The starting design was a nanobody modelled against a bacterial acetyl-CoA synthetase, with all three CDRs resting on a surface formed largely by strands and loops. Every structure and binding change described here was computed, and none was checked by experiment.

Target sequence, possibly a single domain of the enzyme: MPDAEIKGVLVQEMITGGKEIILGMSRDPQFGPLLMFGLGGIYIEILKDVSFRIAPIGLNEAEEMIQEIRSFPLLKGARGERPVDINTVVDNILRLSQLVTDFPEIIEMDINPLIVFPEGGGTIALDARMTIL

Starting binder: DVQLQASGGGSVQAGGSLRLSCVASQNLTRFAIMGWYRQVPGSQRERVALIFKEKISYAGSVEGRFTISRDNAKNSIYLQMNNLKPEDSAVYYCRALGFKIYWGQGTQVTVSS

Predicted complex (target, then binder):
Amino acid sequence: MPDAEIKGVLVQEMITGGKEIILGMSRDPQFGPLLMFGLGGIYIEILKDVSFRIAPIGLNEAEEMIQEIRSFPLLKGARGERPVDINTVVDNILRLSQLVTDFPEIIEMDINPLIVFPEGGGTIALDARMTIL
Amino acid sequence: DVQLQASGGGSVQAGGSLRLSCVASQNLTRFAIMGWYRQVPGSQRERVALIFKEKISYAGSVEGRFTISRDNAKNSIYLQMNNLKPEDSAVYYCRALGFKIYWGQGTQVTVSS
């Protein structure tokens, strides 16, 4: 327990240069796995700028899900910033979609924060939570 | 802040029709599943109709009689209730699932025999 706490804090403090995003899933009794995507911080907490899909989804839906949020231009780079690694975010969404489709006992999942780096840099999950029945 | 305003309730005789409206204070595209629940005193709220994009789910007791629809341009969802029965009498609540669950205030529907 102390080692996990220490490791988690240290990783978060060392991470720079990426943008914070959030991936979530909540299983709806009627429609099945509802996926959520958004930017962290004020974009989700204050602006509630999120998009949704019902899993399973394919490549086109994952790409559309990312592009639908109003803050999407920040992921393409603003004020001279490089675009983030959107392809890896797409892959992360597709893998989450497959996971929750394959394992119905997962009723909630939250990857928050998920840090996405500039193109080619991939992503790193700093925290993930899962509720299983 | 998100606000949902439900309207269109009232009294009607059995066999009649009513149309409920729910207007959101924000663009509907920020919500996933939206719909209607109803509650009689002493009971839990029960699902009536839910909509997400083109997917729709009805409670068995209302299927064929009620129709849910969504109008993004008006930030609204609707519940057309036909062939109303006394057991449809309840307070009807609009619900939207977005970042969290949002509820409107209820609108009373009373169906007399």

Residues are numbered sequentially along each chain, not by an antibody scheme. In CDR1, R30 lay against target K48, A32 against target L34 and F52, and I33 against target D28 and F31. CDR2 covered target Q30, F31, L34 and the strand from F52 to I54, while framework R47 hydrogen-bonded to target Q30. In CDR3, L97 met target L34, and F99 reached target I44 and K48. Each variant was made from the best design so far, called the template.

When the binder was edited by F to Y at position 52 and L to K at position 97, it was predicted to bind more strongly. Y52 kept phenylalanine's contacts with target F31 and I54, lost those with target L34 and F52, and added a hydrogen bond to the backbone of target I54. K97 exchanged leucine's contact with target L34 for a salt bridge to target D28. Either swap could have supplied the gain, and both entered the template.

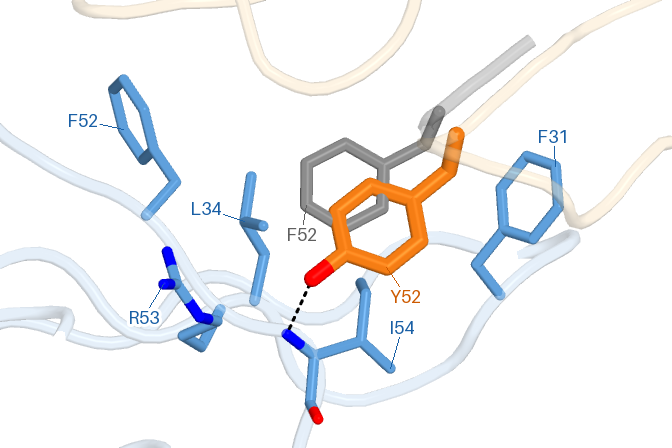
F to Y at binder position 52 near target F31, L34, F52 and I54, with the old side chain gray, the new one orange and target residues blue. Throughout, dashed lines are the polar contacts of just the one model drawn; some don't hold up in repeat predictions, and the text doesn't count them.

With I to R at position 33 and K to H at position 55, predicted binding fell sharply. I33 had rested on target D28 and F31, and K55 on the same F31 ring. The variant could not be placed reliably, so its contacts were unknown and neither swap could be blamed alone. Both were discarded.

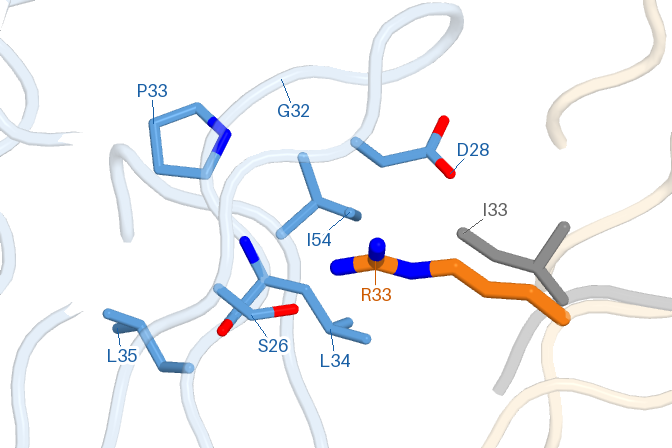
I to R at binder position 33, with the variant laid onto the earlier design's pose near target S26, D28 and L34.

A CDR3 swap, F to W at position 99, strengthened predicted binding. Phenylalanine had touched target I44 and K48. Tryptophan kept I44, left K48 and reached target I22, M36 and V50, suggesting that its larger ring covered this hydrophobic patch more fully. W99 was carried forward.

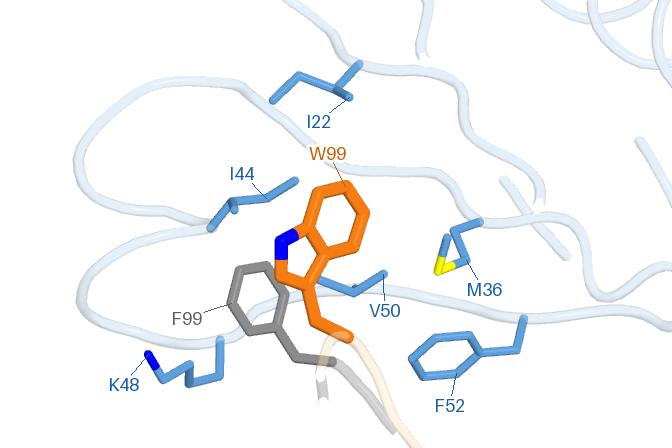
F to W at binder position 99, among target I22, M36, I44, K48 and V50.

Owing to I to R at position 33, this time alone, the modelled interaction was severely undermined. No dependable pose emerged, and the template was kept. Arginine might seem a natural partner for target D28, but its long, charged side chain probably could not replace isoleucine's close fit against target F31.

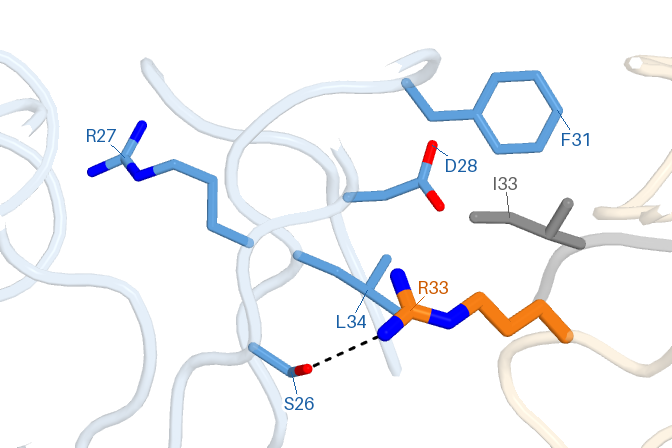
I to R at binder position 33, beside target D28, F31 and L34.

When S to I was made at position 57, predicted binding went down. This CDR2 serine had hydrogen-bonded to target Q30 and touched target F31. Isoleucine still touched both, but its side chain could not form the bond, and a bulkier nonpolar group may have suited the glutamine poorly. The template kept serine.

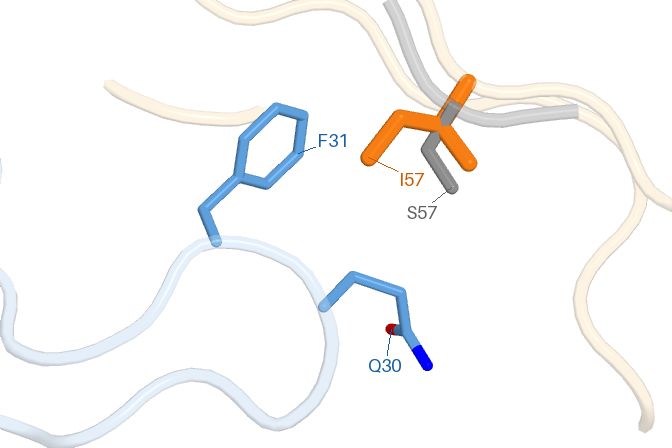
S to I at binder position 57, beside target Q30 and F31.

Edited by Y to V at position 52, the binder was expected to bind far less strongly. Tyrosine had lain against target F31 and I54 and bonded to the latter's backbone, whereas the valine variant had no convincing placement and was dropped. Valine, short and without a hydroxyl, presumably could neither fill the space nor replace the bond.

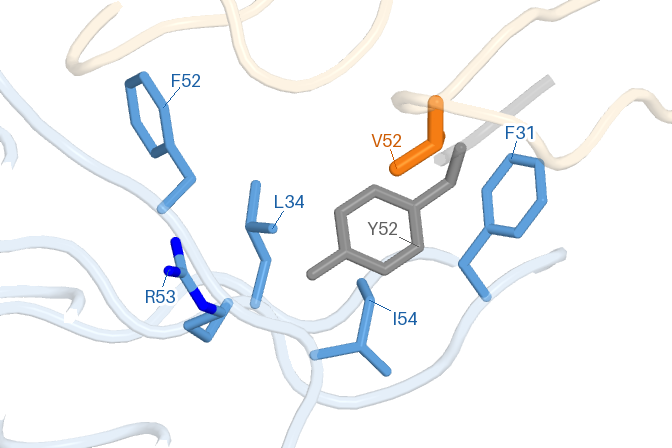
Y to V at binder position 52, near target F31, L34, F52 and I54.

A CDR2 swap, I to W at position 51, left predicted binding about as it was. Both side chains only grazed target F31, so the added bulk apparently found little to engage. The template was unchanged.

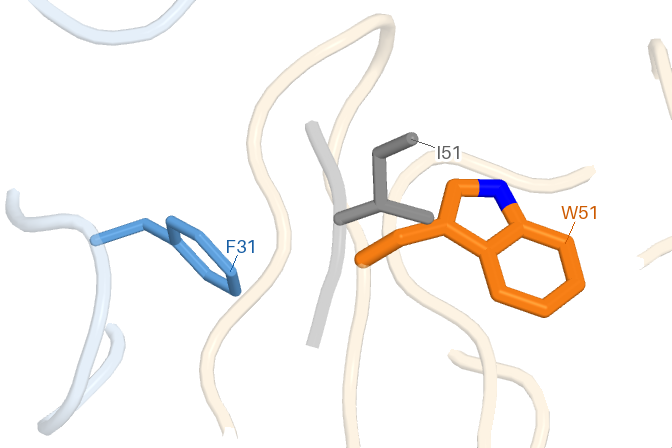
I to W at binder position 51, with target F31.

As a result of I to A at position 33, the computed interaction was greatly weakened. The variant lacked a trustworthy pose and was set aside. Alanine's methyl group probably fell short of target D28 and F31, where isoleucine had rested. Together with the arginine result, this suggested that both size and nonpolar character mattered here.

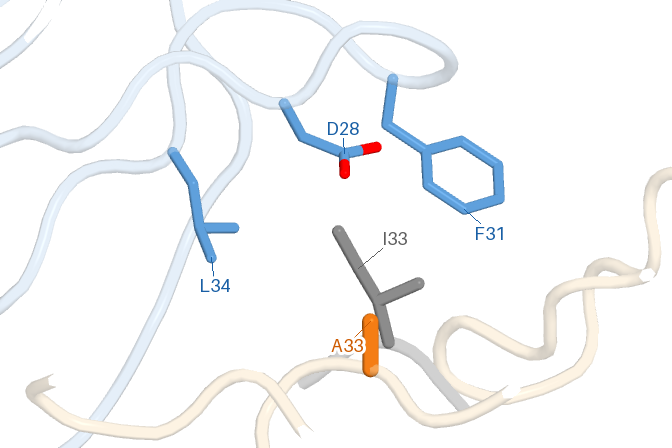
I to A at binder position 33, near target D28, F31 and L34.

With S to D at position 57, predicted binding went up. Aspartate stayed against target Q30 but lost serine's hydrogen bond to it and the contact with target F31. Binder R47 also lost its hydrogen bond to target Q30, while binder V2 gained a contact with target K48. These changes did not readily explain the improvement, although the comparison with isoleucine suggested a preference for polar side chains. D57 joined the template.

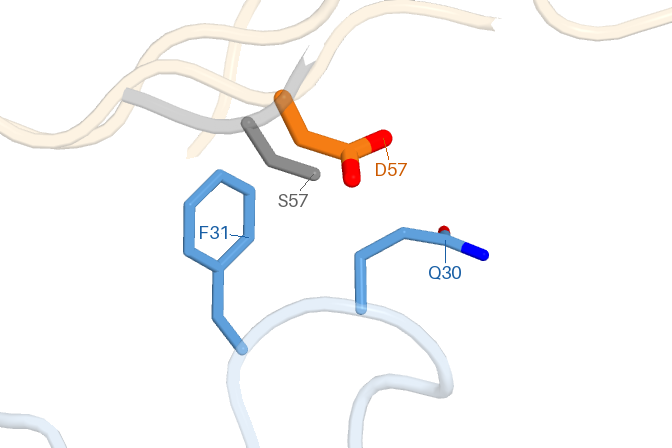
S to D at binder position 57, beside target Q30 and F31.

After W to I at position 99, the binder was predicted to bind about as strongly as before. Isoleucine held target I44 and V50, gave up target I22 and M36, and picked up target K48. Elsewhere, binder K53 met target R53 and binder D57 met target F31, while binder V2 left target K48 and binder R30 no longer sat near the like-charged target R70. These shifts may have offset the smaller side chain, and an aromatic ring did not appear essential. The template retained W99.

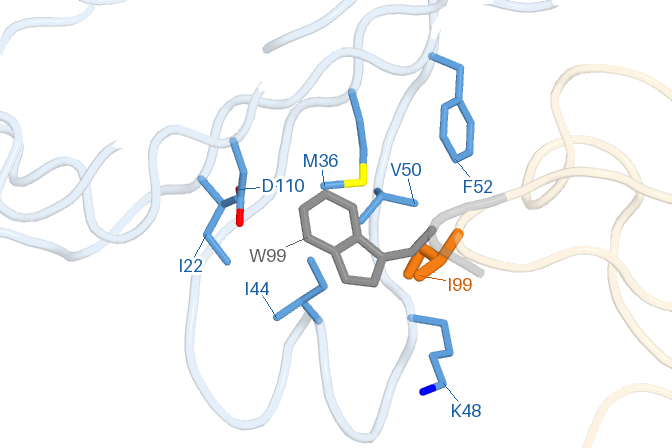
W to I at binder position 99, among target I22, M36, I44, K48 and V50.

Paired CDR2 swaps, L to W at position 50 and Y to M at position 52, greatly weakened predicted binding. L50 had sat against target Q30 and F31, where tryptophan may have been too bulky, and methionine lacked the ring and hydroxyl that tyrosine had offered target F31 and I54. With no reliable pose and both swaps made together, the cause remained open. Neither was kept.

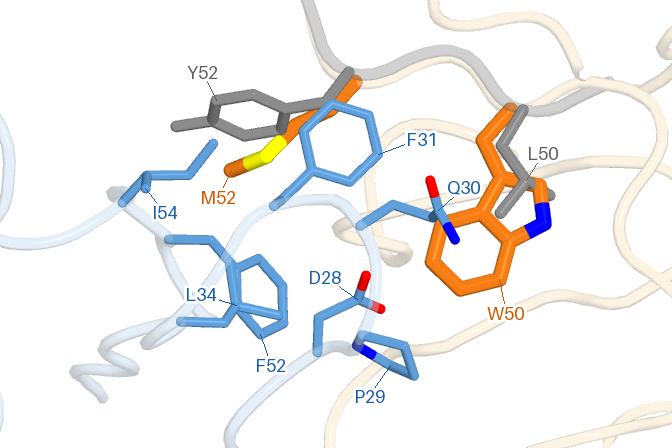
L to W at binder position 50 and Y to M at position 52, near target Q30, F31, L34 and I54.

Through R to N at position 30, the modelled interaction was reinforced. In the template, arginine had touched target K48 and hydrogen-bonded to the backbone of target L47 and K48, but its positive charge lay close to target R70. Asparagine gave up those backbone bonds, kept the K48 contact and hydrogen-bonded to that same R70. Binder D57 also regained target F31. Replacing a repulsion with a hydrogen bond probably outweighed the losses, and N30 entered the template.

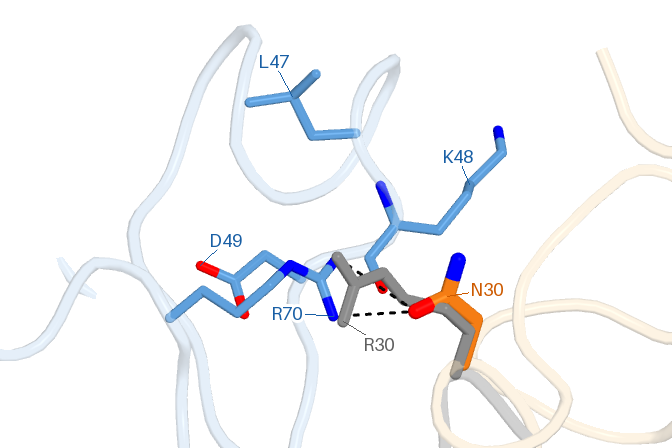
R to N at binder position 30, near target L47, K48 and R70.

When F to L was made at binder position 31, predicted binding declined. Either side chain only brushed target F52. Binder N30 gained a hydrogen bond to the backbone of target V50, and binder D57 lost touch with target F31. The contacts gave no clear explanation, though the ring may have helped to shape CDR1. Phenylalanine stayed.

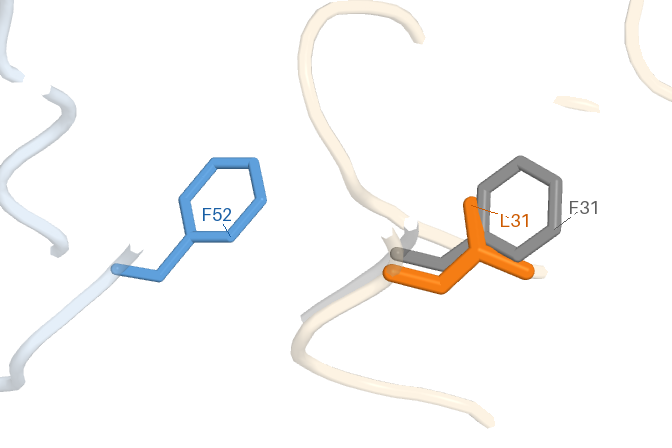
F to L at binder position 31, with target F52.

Carrying A to I at position 32, the binder was expected to bind much less strongly. Isoleucine touched target L34 and F52 as alanine had, and binder I33 and K97 now also reached target L34. However, binder Y52 lost its hydrogen bond to the backbone of target I54, and binder D57 lost target F31. The extra bulk seemed to have shifted the fit of neighbouring residues, and the swap was not adopted.

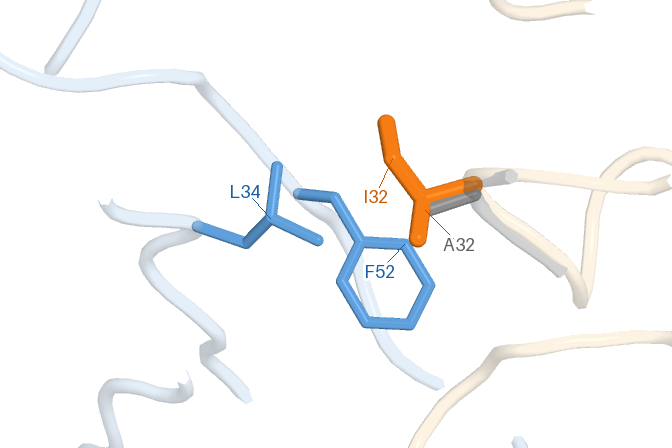
A to I at binder position 32, against target L34 and F52.

A CDR3 swap, K to A at position 97, sharply weakened predicted binding. Lysine had formed the salt bridge with target D28, whereas alanine made no lasting contact with the target. This pointed to the charge pair as an important anchor, and the template kept K97.

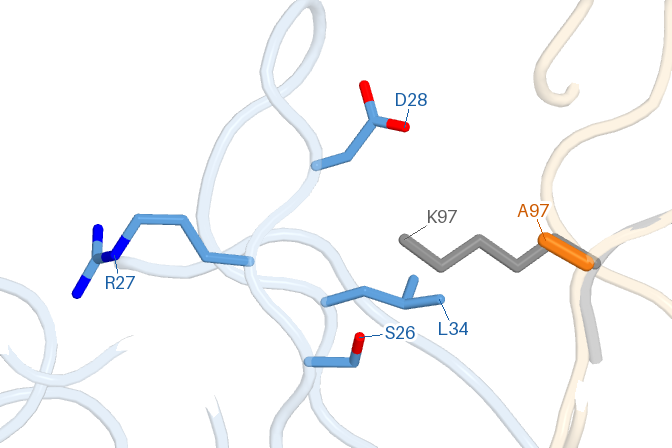
K to A at binder position 97, near target S26, R27, D28 and L34.

The best design overall therefore carried N30, Y52, D57, K97 and W99. It was predicted to bind far better than the starting design, and its interface was modelled with confidence.

Final binder: DVQLQASGGGSVQAGGSLRLSCVASQNLTNFAIMGWYRQVPGSQRERVALIYKEKIDYAGSVEGRFTISRDNAKNSIYLQMNNLKPEDSAVYYCRAKGWKIYWGQGTQVTVSS

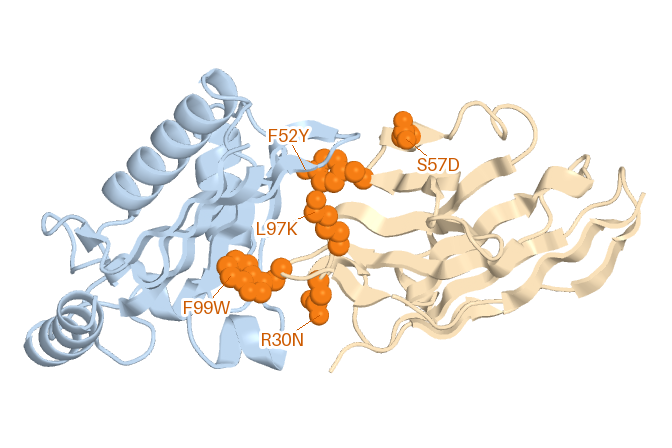
The whole final complex, with the target pale blue, the binder pale orange and the side chains that differ from the start shown as orange spheres.

Taken together, the predictions favored a close hydrophobic fit around target F31 and L34, supported by well-placed polar groups. On the binder, this meant a small alanine at 32, isoleucine at 33, tyrosine at 52 to reach the backbone of target I54, and lysine at 97 to pair with target D28. Binder position 99 suited a hydrophobic side chain facing the patch around target I44, with tryptophan preferred to phenylalanine and isoleucine about as good as tryptophan. The models also favored a neutral hydrogen-bonding residue at binder position 30, opposite target R70, and aspartate at 57, beside target Q30.

The predictions argued against enlarging binder A32, putting arginine or alanine at 33, shortening Y52 or K97, placing isoleucine at 57, or keeping a positive charge next to target R70. They also advised care with residues that made little contact, since binder position 51 tolerated tryptophan while binder F31 was better left alone.